User: What chemical problem does a binder face at this site on CutA, the bacterial divalent-cation tolerance protein? The starting design is a 72-residue minibinder.

Target sequence: MNALPESYVVVMTTFADDSIGKRIIESLLEKKLAACIQVLPIQSYYHWQGKIISDAEKQVMIKTKKSLYKEVEAEICLLHDYDVPEVIQLPIEIGLDAYLGWISESCGQ

Starting binder sequence: LSRRERRYILSMMIWQNRRELRRLQGRPPRVGKLSEEDKKEEAKKEEEAKNNPEVIETKRMIARLKRMLARV

A model of the two together, with the target as the first chain:
Amino acid sequence: MNALPESYVVVMTTFADDSIGKRIIESLLEKKLAACIQVLPIQSYYHWQGKIISDAEKQVMIKTKKSLYKEVEAEICLLHDYDVPEVIQLPIEIGLDAYLGWISESCGQ
Amino acid sequence: LSRRERRYILSMMIWQNRRELRRLQGRPPRVGKLSEEDKKEEAKKEEEAKNNPEVIETKRMIARLKRMLARV
């Protein structure tokens, strides 16, 4: 039904360089492309040039509206020092109504 | 086009041109942190390609797009 006002998502990205991560986080919040951004330390294992390598990184969880996803993706791609960063969205199927409403109030558009 | 739509388009154009620049230089797309060895190899490839006309034009395009984005 197209009458539903809003869908909400968690956009996921990672970074290794804290200065890059800070720029991304601050830009998204300043532009009201995100309501809340949480950061967790992680260890990433991945394929690179025929080898499996690992790095300490930070996992970023960005609470926002689905309607803002493309703008969040573009900002991350613009500011990120990776050429192919992780940028995916996870739909929030259900949440506390007051919290989801707060996401809408905190984001532009 | 709205200010937000212009910002989106310019941001994606910059990103696509950075990827094209790397392709022209023979540098693989970056998906994570570079080791010190990788940094040296990338700098070598950048130097080897610096006079490639396509690399020069792509760098000019990125600079132009960044100036346009700054004015949005």
């Amino acid at each position: 039904m197209n009458a539903l006002p809003e869908s909400y998502v968690v956009v996921m990205t990672t970074f290794a360089d804290d200065s890059i991560g800070k720029r991304i986080i601050e830009s998204l919040l300043e532009k009201k492309l995100a309501a809340c951004i949480q950061v967790l330390p992680i260890q990433s294992y991945y394929h690179w040039q025929g080898k499996i390598i690992s790095d300490a990184e930070k996992q970023v969880m960005i609470k926002t509206k689905k309607s803002l996803y493309k703008e969040v993706e573009a900002e991350i791609c613009l500011l990120h020092d990776y050429d192919v960063p992780e940028v995916i969205q996870l739909p929030i199927e259900i949440g506390l109504d007051a919290y989801l409403g707060w996401i809408s109030e905190s984001c532009g558009q | 086009l709205s200010r937000r739509e212009r910002r989106y388009i310019l941001s994606m154009m910059i990103w696509q041109n950075r990827r094209e620049l790397r392709r022209l230089q023979g540098r693989p797309p970056r998906v994570g942190k570079l080791s010190e060895e990788d940094k040296k190899e990338e700098a070598k490839k950048e130097e080897e390609a610096k006079n490639n006309p396509e690399v020069i034009e792509t760098k000019r395009m990125i600079a132009r797009l960044k100036r346009m984005l700054a004015r949005v």

Reply: The site mixes nonpolar side chains with charged groups and exposed backbone, so a binder has to cover the former while replacing the water around the latter. A target helix presents Ala74, Cys77 and Leu78, a loop carries the acidic Asp81 and Asp83, and strands supply Tyr46, Trp48 and Asp55. The binder meets this surface mainly with its first helix and the loop that follows. All structures and outcomes here are computed predictions, and none comes from measurement. Each variant is compared with the template, the best design up to that point.

User: What does K33R do in the binder's loop?

Reply: It is predicted to boost binding, and this variant becomes the template. Lys33 rests against the target's Ala16 and Asp55. Arg33 keeps those contacts while adding a salt bridge to Asp55 and a hydrogen bond to the Ala16 backbone. Its broad guanidinium group probably serves both partners more easily than lysine's amine can. The gain comes even though binder Val31 loses touch with target Val84.

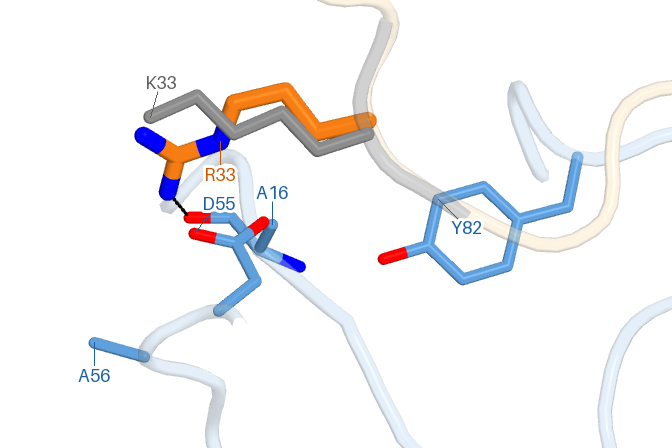
The K33R change near target Ala16 and Asp55, with the old side chain in gray, the new one in orange and target residues in blue. Each close-up shows one of several predicted models, with close polar atoms joined by dashes; a bond that most other predictions lack is treated as absent in the text.

User: How about R4Y+R33M+D38M?

Reply: This is a far poorer predicted binder, so the template stays. In the template, Arg4 pairs with target Glu71, Arg33 pairs with target Asp55, and Asp38 hydrogen bonds to target Trp48. The replacements remove all of those binder charges, a plausible cause. The variant cannot be placed reliably on the target, however, and no single change can be blamed.

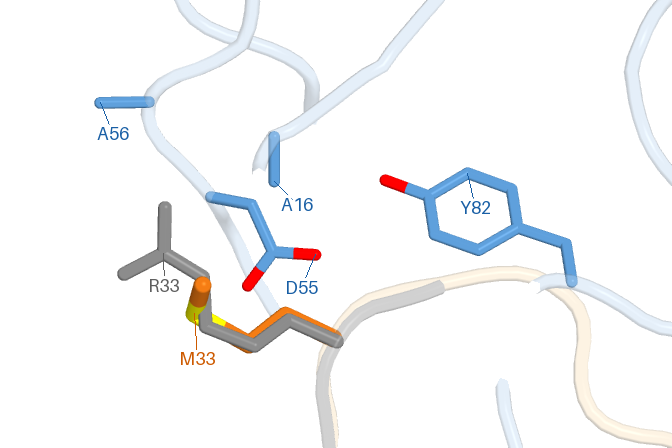
The R33M change with target Ala16, Asp55, Ala56 and Tyr82.

User: What happens with R22Y, on the first helix?

Reply: The change is predicted to be harmful and is not kept. Arg22 forms a salt bridge with target Asp83, whereas Tyr22 only lies against it. Binder Arg27 picks up a bridge to Asp83, but Trp15 loses its hydrogen bond to that residue's backbone, and Ser11 comes away from target Ala74 and Leu78. A positive charge at position 22 may help keep the helix seated.

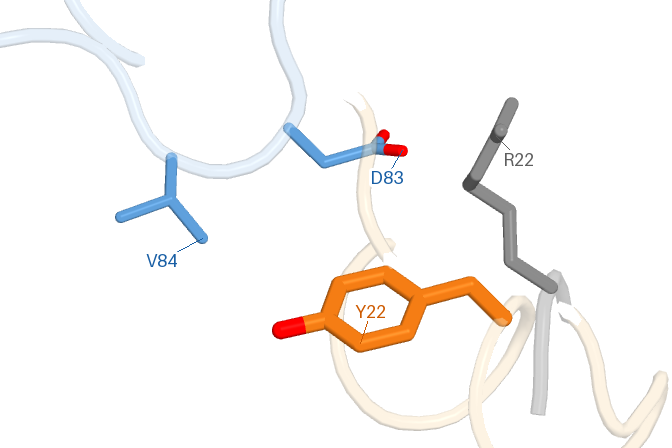
The R22Y change beside target Asp83 and Val84.

User: And V31A, in the loop?

Reply: It is predicted to diminish binding, so valine stays. Binder Val31 sits against the target's aromatic Tyr46 and Trp48, while the shorter alanine only grazes Trp48, Tyr82 and Val84. The binder's Pro28 and Asp38 also lose their contacts with Trp48, and Arg30 leaves Tyr82. Valine's branched side chain seems to fill this nonpolar patch and steady its neighbours.

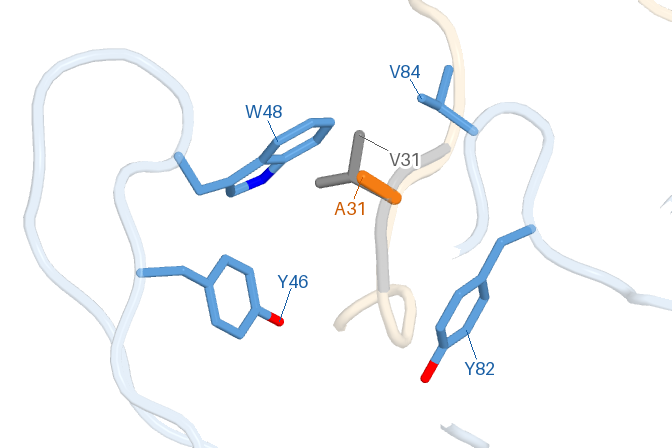
The V31A change among target Tyr46, Trp48, Tyr82 and Val84.

User: What about R30W, next door?

Reply: This variant is expected to be a much weaker binder and is set aside. Arg30 forms a salt bridge with target Asp81, hydrogen bonds to its backbone and lies along Tyr82. Its own backbone also bonds to the target's Asp83 and Val84. Trp30 retains some of that backbone bonding but gives up Asp81 and Tyr82 and leans on target Trp48. Binder Pro28 and Val31 both lose Trp48, which suggests that the bulky ring displaces them.

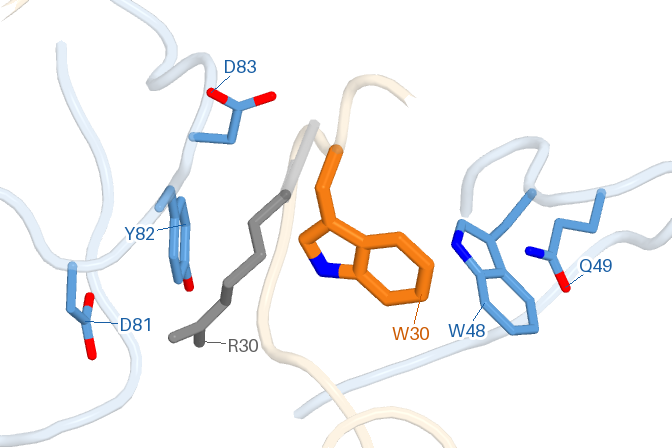
The R30W change with target Trp48, Asp81, Tyr82 and Asp83.

User: How does R4K+M12R+R33V fare?

Reply: It is a poorer predicted binder, and the template is unchanged. Lys4 hydrogen bonds to the backbone of target Gln109 but lacks arginine's bridge to Glu71. Arg12 trades methionine's contact with target Ala74 for a salt bridge to Glu73. Val33 still touches target Asp55, without the charge pairing or the bond to Ala16. That loss fits the earlier preference for Arg33, though the changes are not separated here.

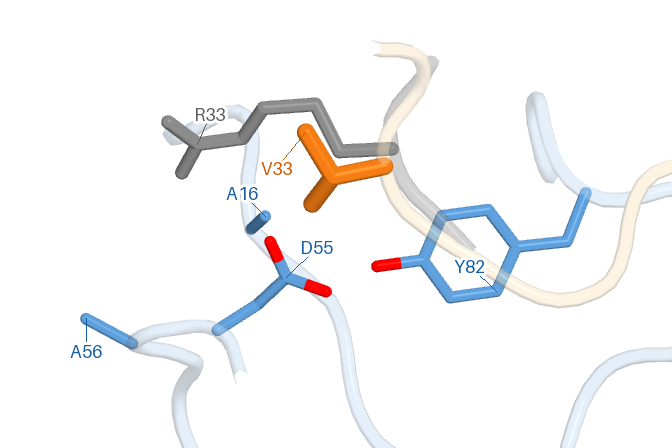
The R33V change near target Ala16 and Asp55.

User: What is predicted for R7K+R19P+D38F?

Reply: The combination is predicted to be very harmful and is dropped. In the template, Arg7 bridges to target Glu75, Arg19 only brushes target Asp83, and Asp38 bonds to target Trp48. The variant has no dependable bound arrangement to inspect. Proline could disrupt the first helix because it lacks a backbone amide hydrogen, and phenylalanine cannot reproduce aspartate's hydrogen bond, but either explanation is an inference.

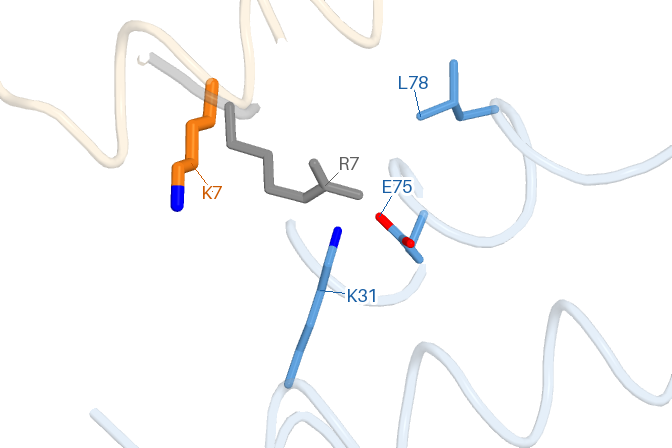
The R7K change with target Lys31, Glu75 and Leu78.

User: And Y8A+R18M+R33E?

Reply: Binding is predicted to diminish sharply, so none of these is adopted. The template's Tyr8 lies on target Lys70 and Ala74, and its Arg18 hydrogen bonds to the backbone of target Cys77 and Leu78. Methionine cannot donate those bonds, and Glu33 would put a negative charge where arginine pairs with target Asp55. Both are plausible costs, but the variant's position is too uncertain to show new contacts.

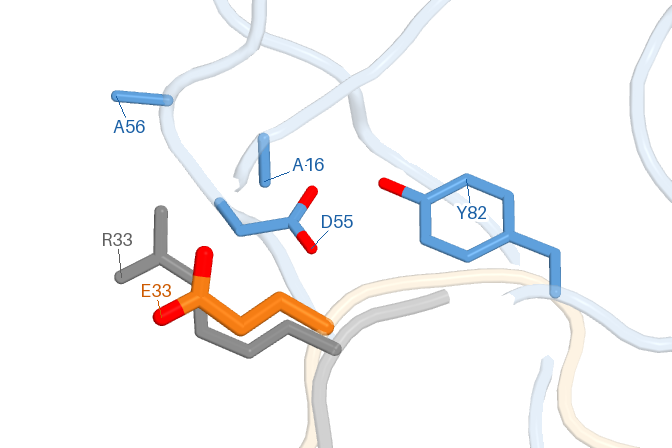
The R33E change with target Ala16, Asp55 and Ala56.

User: What comes of S11K+V31L+R33K?

Reply: A much weaker binder is expected, and the template stands. Lys11 keeps serine's contacts with target Ala74 and Leu78 and pairs with Glu75, but it approaches the target's positive Lys31, and binder Arg7 loses its own bridge to Glu75. Leu31 touches target Trp48 and Val84 but leaves Tyr46. Lys33 hardly reaches target Asp55. The cost may therefore be spread across both helix and loop.

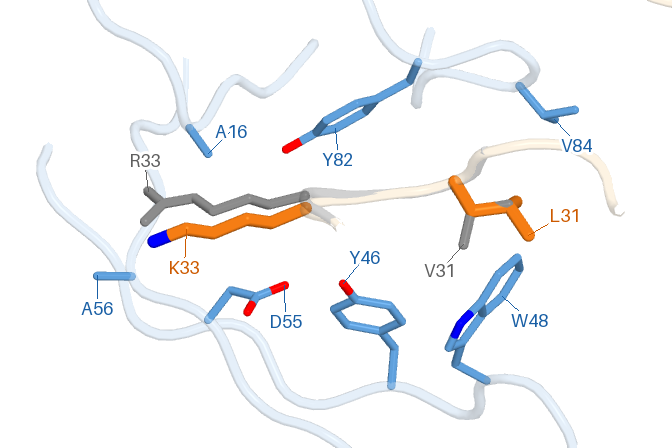
The R33K and V31L changes with target Ala16, Tyr46, Trp48, Asp55 and Val84.

User: What about M12Y+R22Y+G32W?

Reply: This is a far poorer predicted binder and is not carried forward. The template's Met12 touches target Ala74, Arg22 pairs with target Asp83, and Gly32 skims target Tyr46 and Tyr82. No trustworthy placement emerges for the variant. R22Y is already unfavourable alone, and tryptophan in place of glycine could crowd the loop or restrict its shape, although its share is unknown.

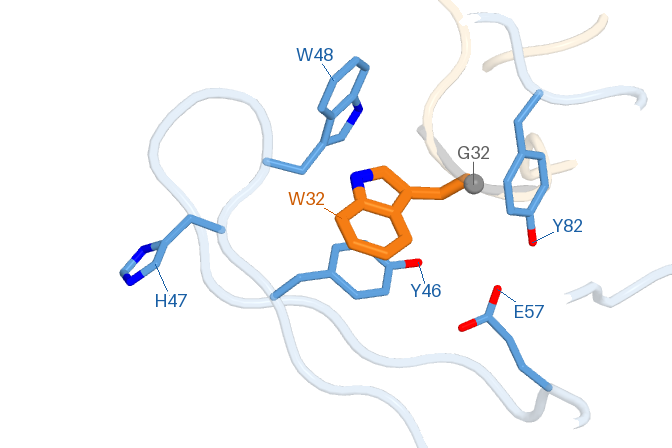
The G32W change near target Tyr46, Trp48 and Tyr82.

User: What does R4K do by itself?

Reply: It is predicted to be harmless, with no clear gain, so the template keeps arginine. Arg4 bridges to target Glu71 and touches Gln109, while Lys4 touches Glu71 and hydrogen bonds to the Gln109 backbone. One polar contact appears to compensate for the other. This also suggests that the setback with R4K+M12R+R33V comes mainly from its other changes.

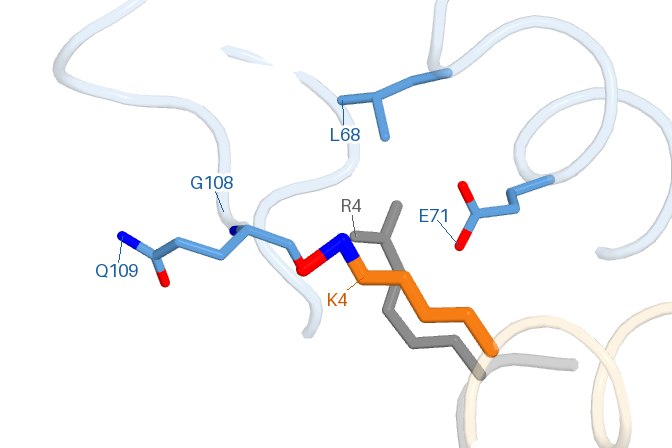
The R4K change with target Leu68, Glu71, Gly108 and Gln109.

User: And R4L+R7N+R22E?

Reply: Together they are predicted to diminish binding greatly, and they are left behind. The template's arginines at 4, 7 and 22 pair with the target's Glu71, Glu75 and Asp83, respectively. Leucine and asparagine are neutral, and glutamate would be expected to repel Asp83. The bound structure is uncertain, but a loss of charge complementarity along the helix is a reasonable reading.

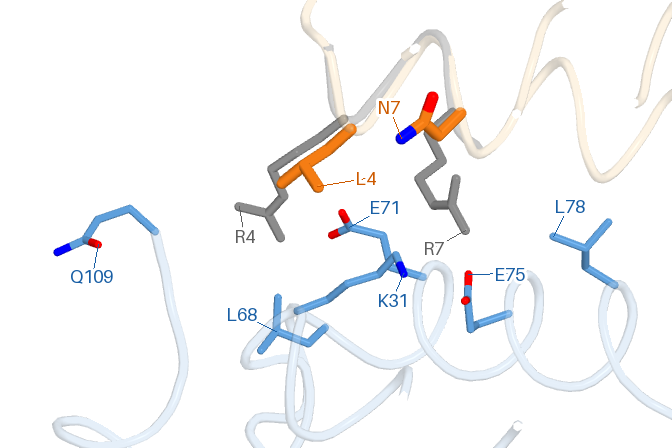
The R4L and R7N changes, with the variant laid onto the template's pose, near target Lys31, Glu71, Glu75 and Gln109.

User: How does Y8A+R27L+K66Y compare?

Reply: It is expected to be a stronger binder, and all three changes enter the template. Ala8 touches target Glu71 in place of tyrosine's contacts with Lys70 and Ala74. On the binder's third helix, Tyr66 reaches target Leu78, where lysine has no lasting contact. Position 27 makes no consistent contact in either form. Binder Arg4 also gains target Leu68, and Met12 gains target Cys77. Better coverage of the nonpolar helix face may explain the result, but no change can be credited alone.

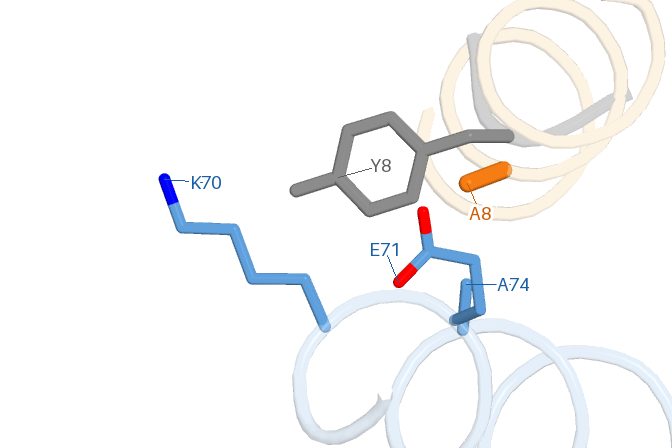
The Y8A change beside target Lys70, Glu71 and Ala74.

User: What happens with S11K+Q16W+R33K?

Reply: This set is predicted to be harmful and is not kept. Lys11 again pairs with target Glu75 close to the target's Lys31, while binder Arg7 loses both of those partners. Lys33 retains only a contact with target Ala16, giving up the Asp55 bridge. Neither glutamine nor tryptophan at binder position 16 engages the target steadily, so the lysines are the likelier causes.

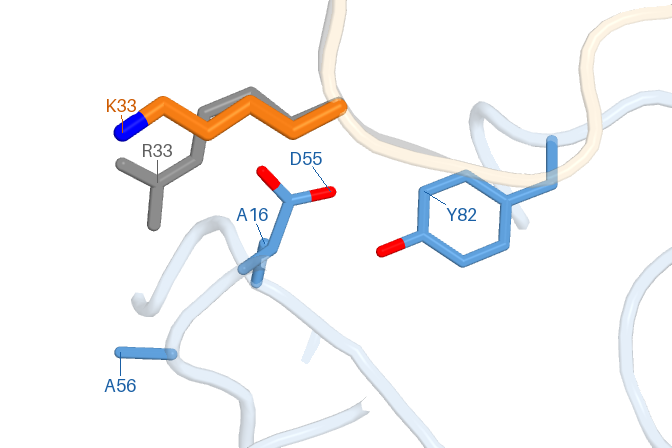
The R33K change with target Ala16, Asp55 and Tyr82.

User: What does R22Y do on the present template?

Reply: It again gives a poorer predicted binder, so the template holds. Tyr22 touches target Asp83 without arginine's salt bridge, and binder Arg30 loses its bridge to target Asp81. The knock-on effects differ between the two templates, but the missing charge at position 22 is common to both, which makes it the more likely explanation.

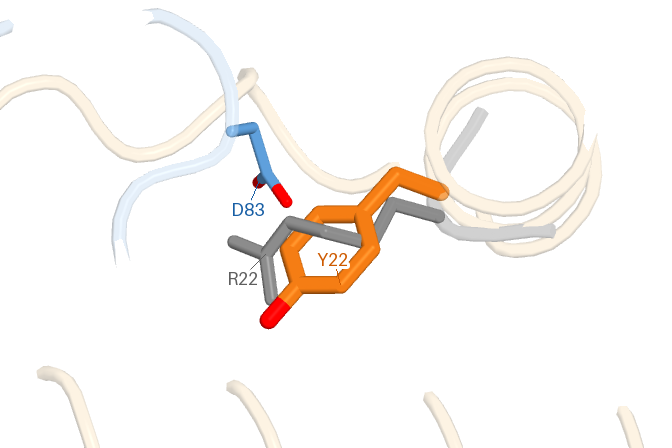
The R22Y change beside target Asp83.

User: How about R18V?

Reply: This single change is predicted to be very harmful, and arginine stays. Arg18 lies against target Leu78 and hydrogen bonds to the backbone of Cys77 and Leu78. Valine is short, has no side-chain donor and only just meets target Asp83. Binder Arg7 also loses target Lys31 and Glu75. Carbonyl oxygens at the end of a helix often lack partners, so Arg18 probably anchors the binder by capping them.

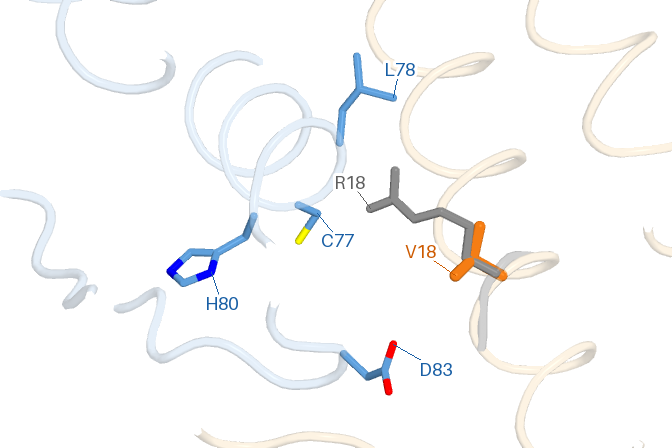
The R18V change with target Cys77, Leu78, His80 and Asp83.

User: And R22K?

Reply: It is predicted to be helpful and joins the template. Lys22 keeps arginine's salt bridge to target Asp83, consistent with a preference for positive charge here. Binder Pro29 gains target Val84, Arg33 shifts its hydrogen bond from the backbone of target Ala16 to that of Ala56, and Arg30 loses its salt bridge to target Asp81. These mixed shifts do not clearly explain lysine's advantage.

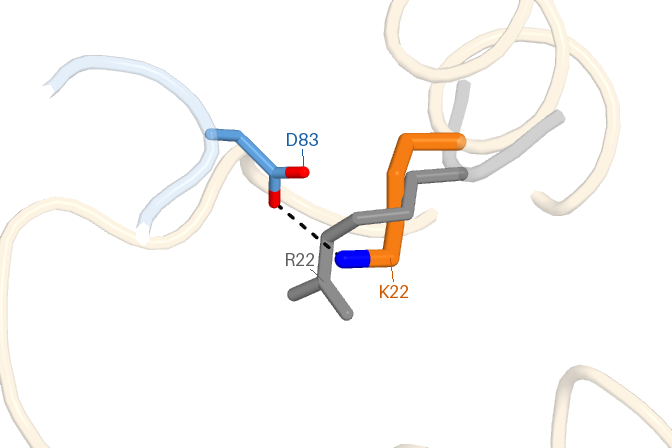
The R22K change beside target Asp83.

User: Which design comes out best overall?

Reply: The one carrying Y8A+R22K+R27L+K33R+K66Y. It is a far better predicted binder than the starting design, and its interface is modelled with confidence.

Final binder sequence: LSRRERRAILSMMIWQNRRELKRLQGLPPRVGRLSEEDKKEEAKKEEEAKNNPEVIETKRMIARLYRMLARV

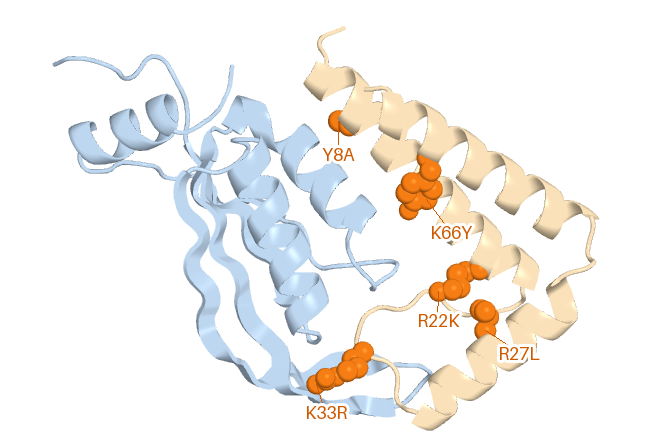
The whole final complex, with the target in pale blue, the binder in pale orange and the side chains that differ from the start as orange spheres.

User: What does this target want from a binder?

Reply: The predictions favor nonpolar coverage of the target helix, flanked by well-placed positive side chains. Binder Ser11, Met12, Ile14, Trp15, Tyr66 and Leu69 cover the target's Ala74, Cys77 and Leu78, although none of these binder positions is varied alone. Single changes give firmer support for Arg18 as a long hydrogen bond donor to the target backbone, and for a positive residue at 22, preferably lysine, facing target Asp83. In the binder's loop, they favor Arg30 along target Asp81 to Val84, the branched Val31 against target Tyr46 and Trp48, and arginine over lysine at 33, beside target Asp55. Binder position 4 accepts either arginine or lysine.

The predictions argue against short nonpolar replacements for Arg18 or Val31, and against tyrosine at 22 or tryptophan at 30. With less certainty, because the changes come in groups, they also disfavor acidic residues facing the target's aspartates, lysine at 11 near the target's Lys31, proline within the first helix, bulk at Gly32, and the loss of the polar contacts made by the binder's Arg7 and Asp38.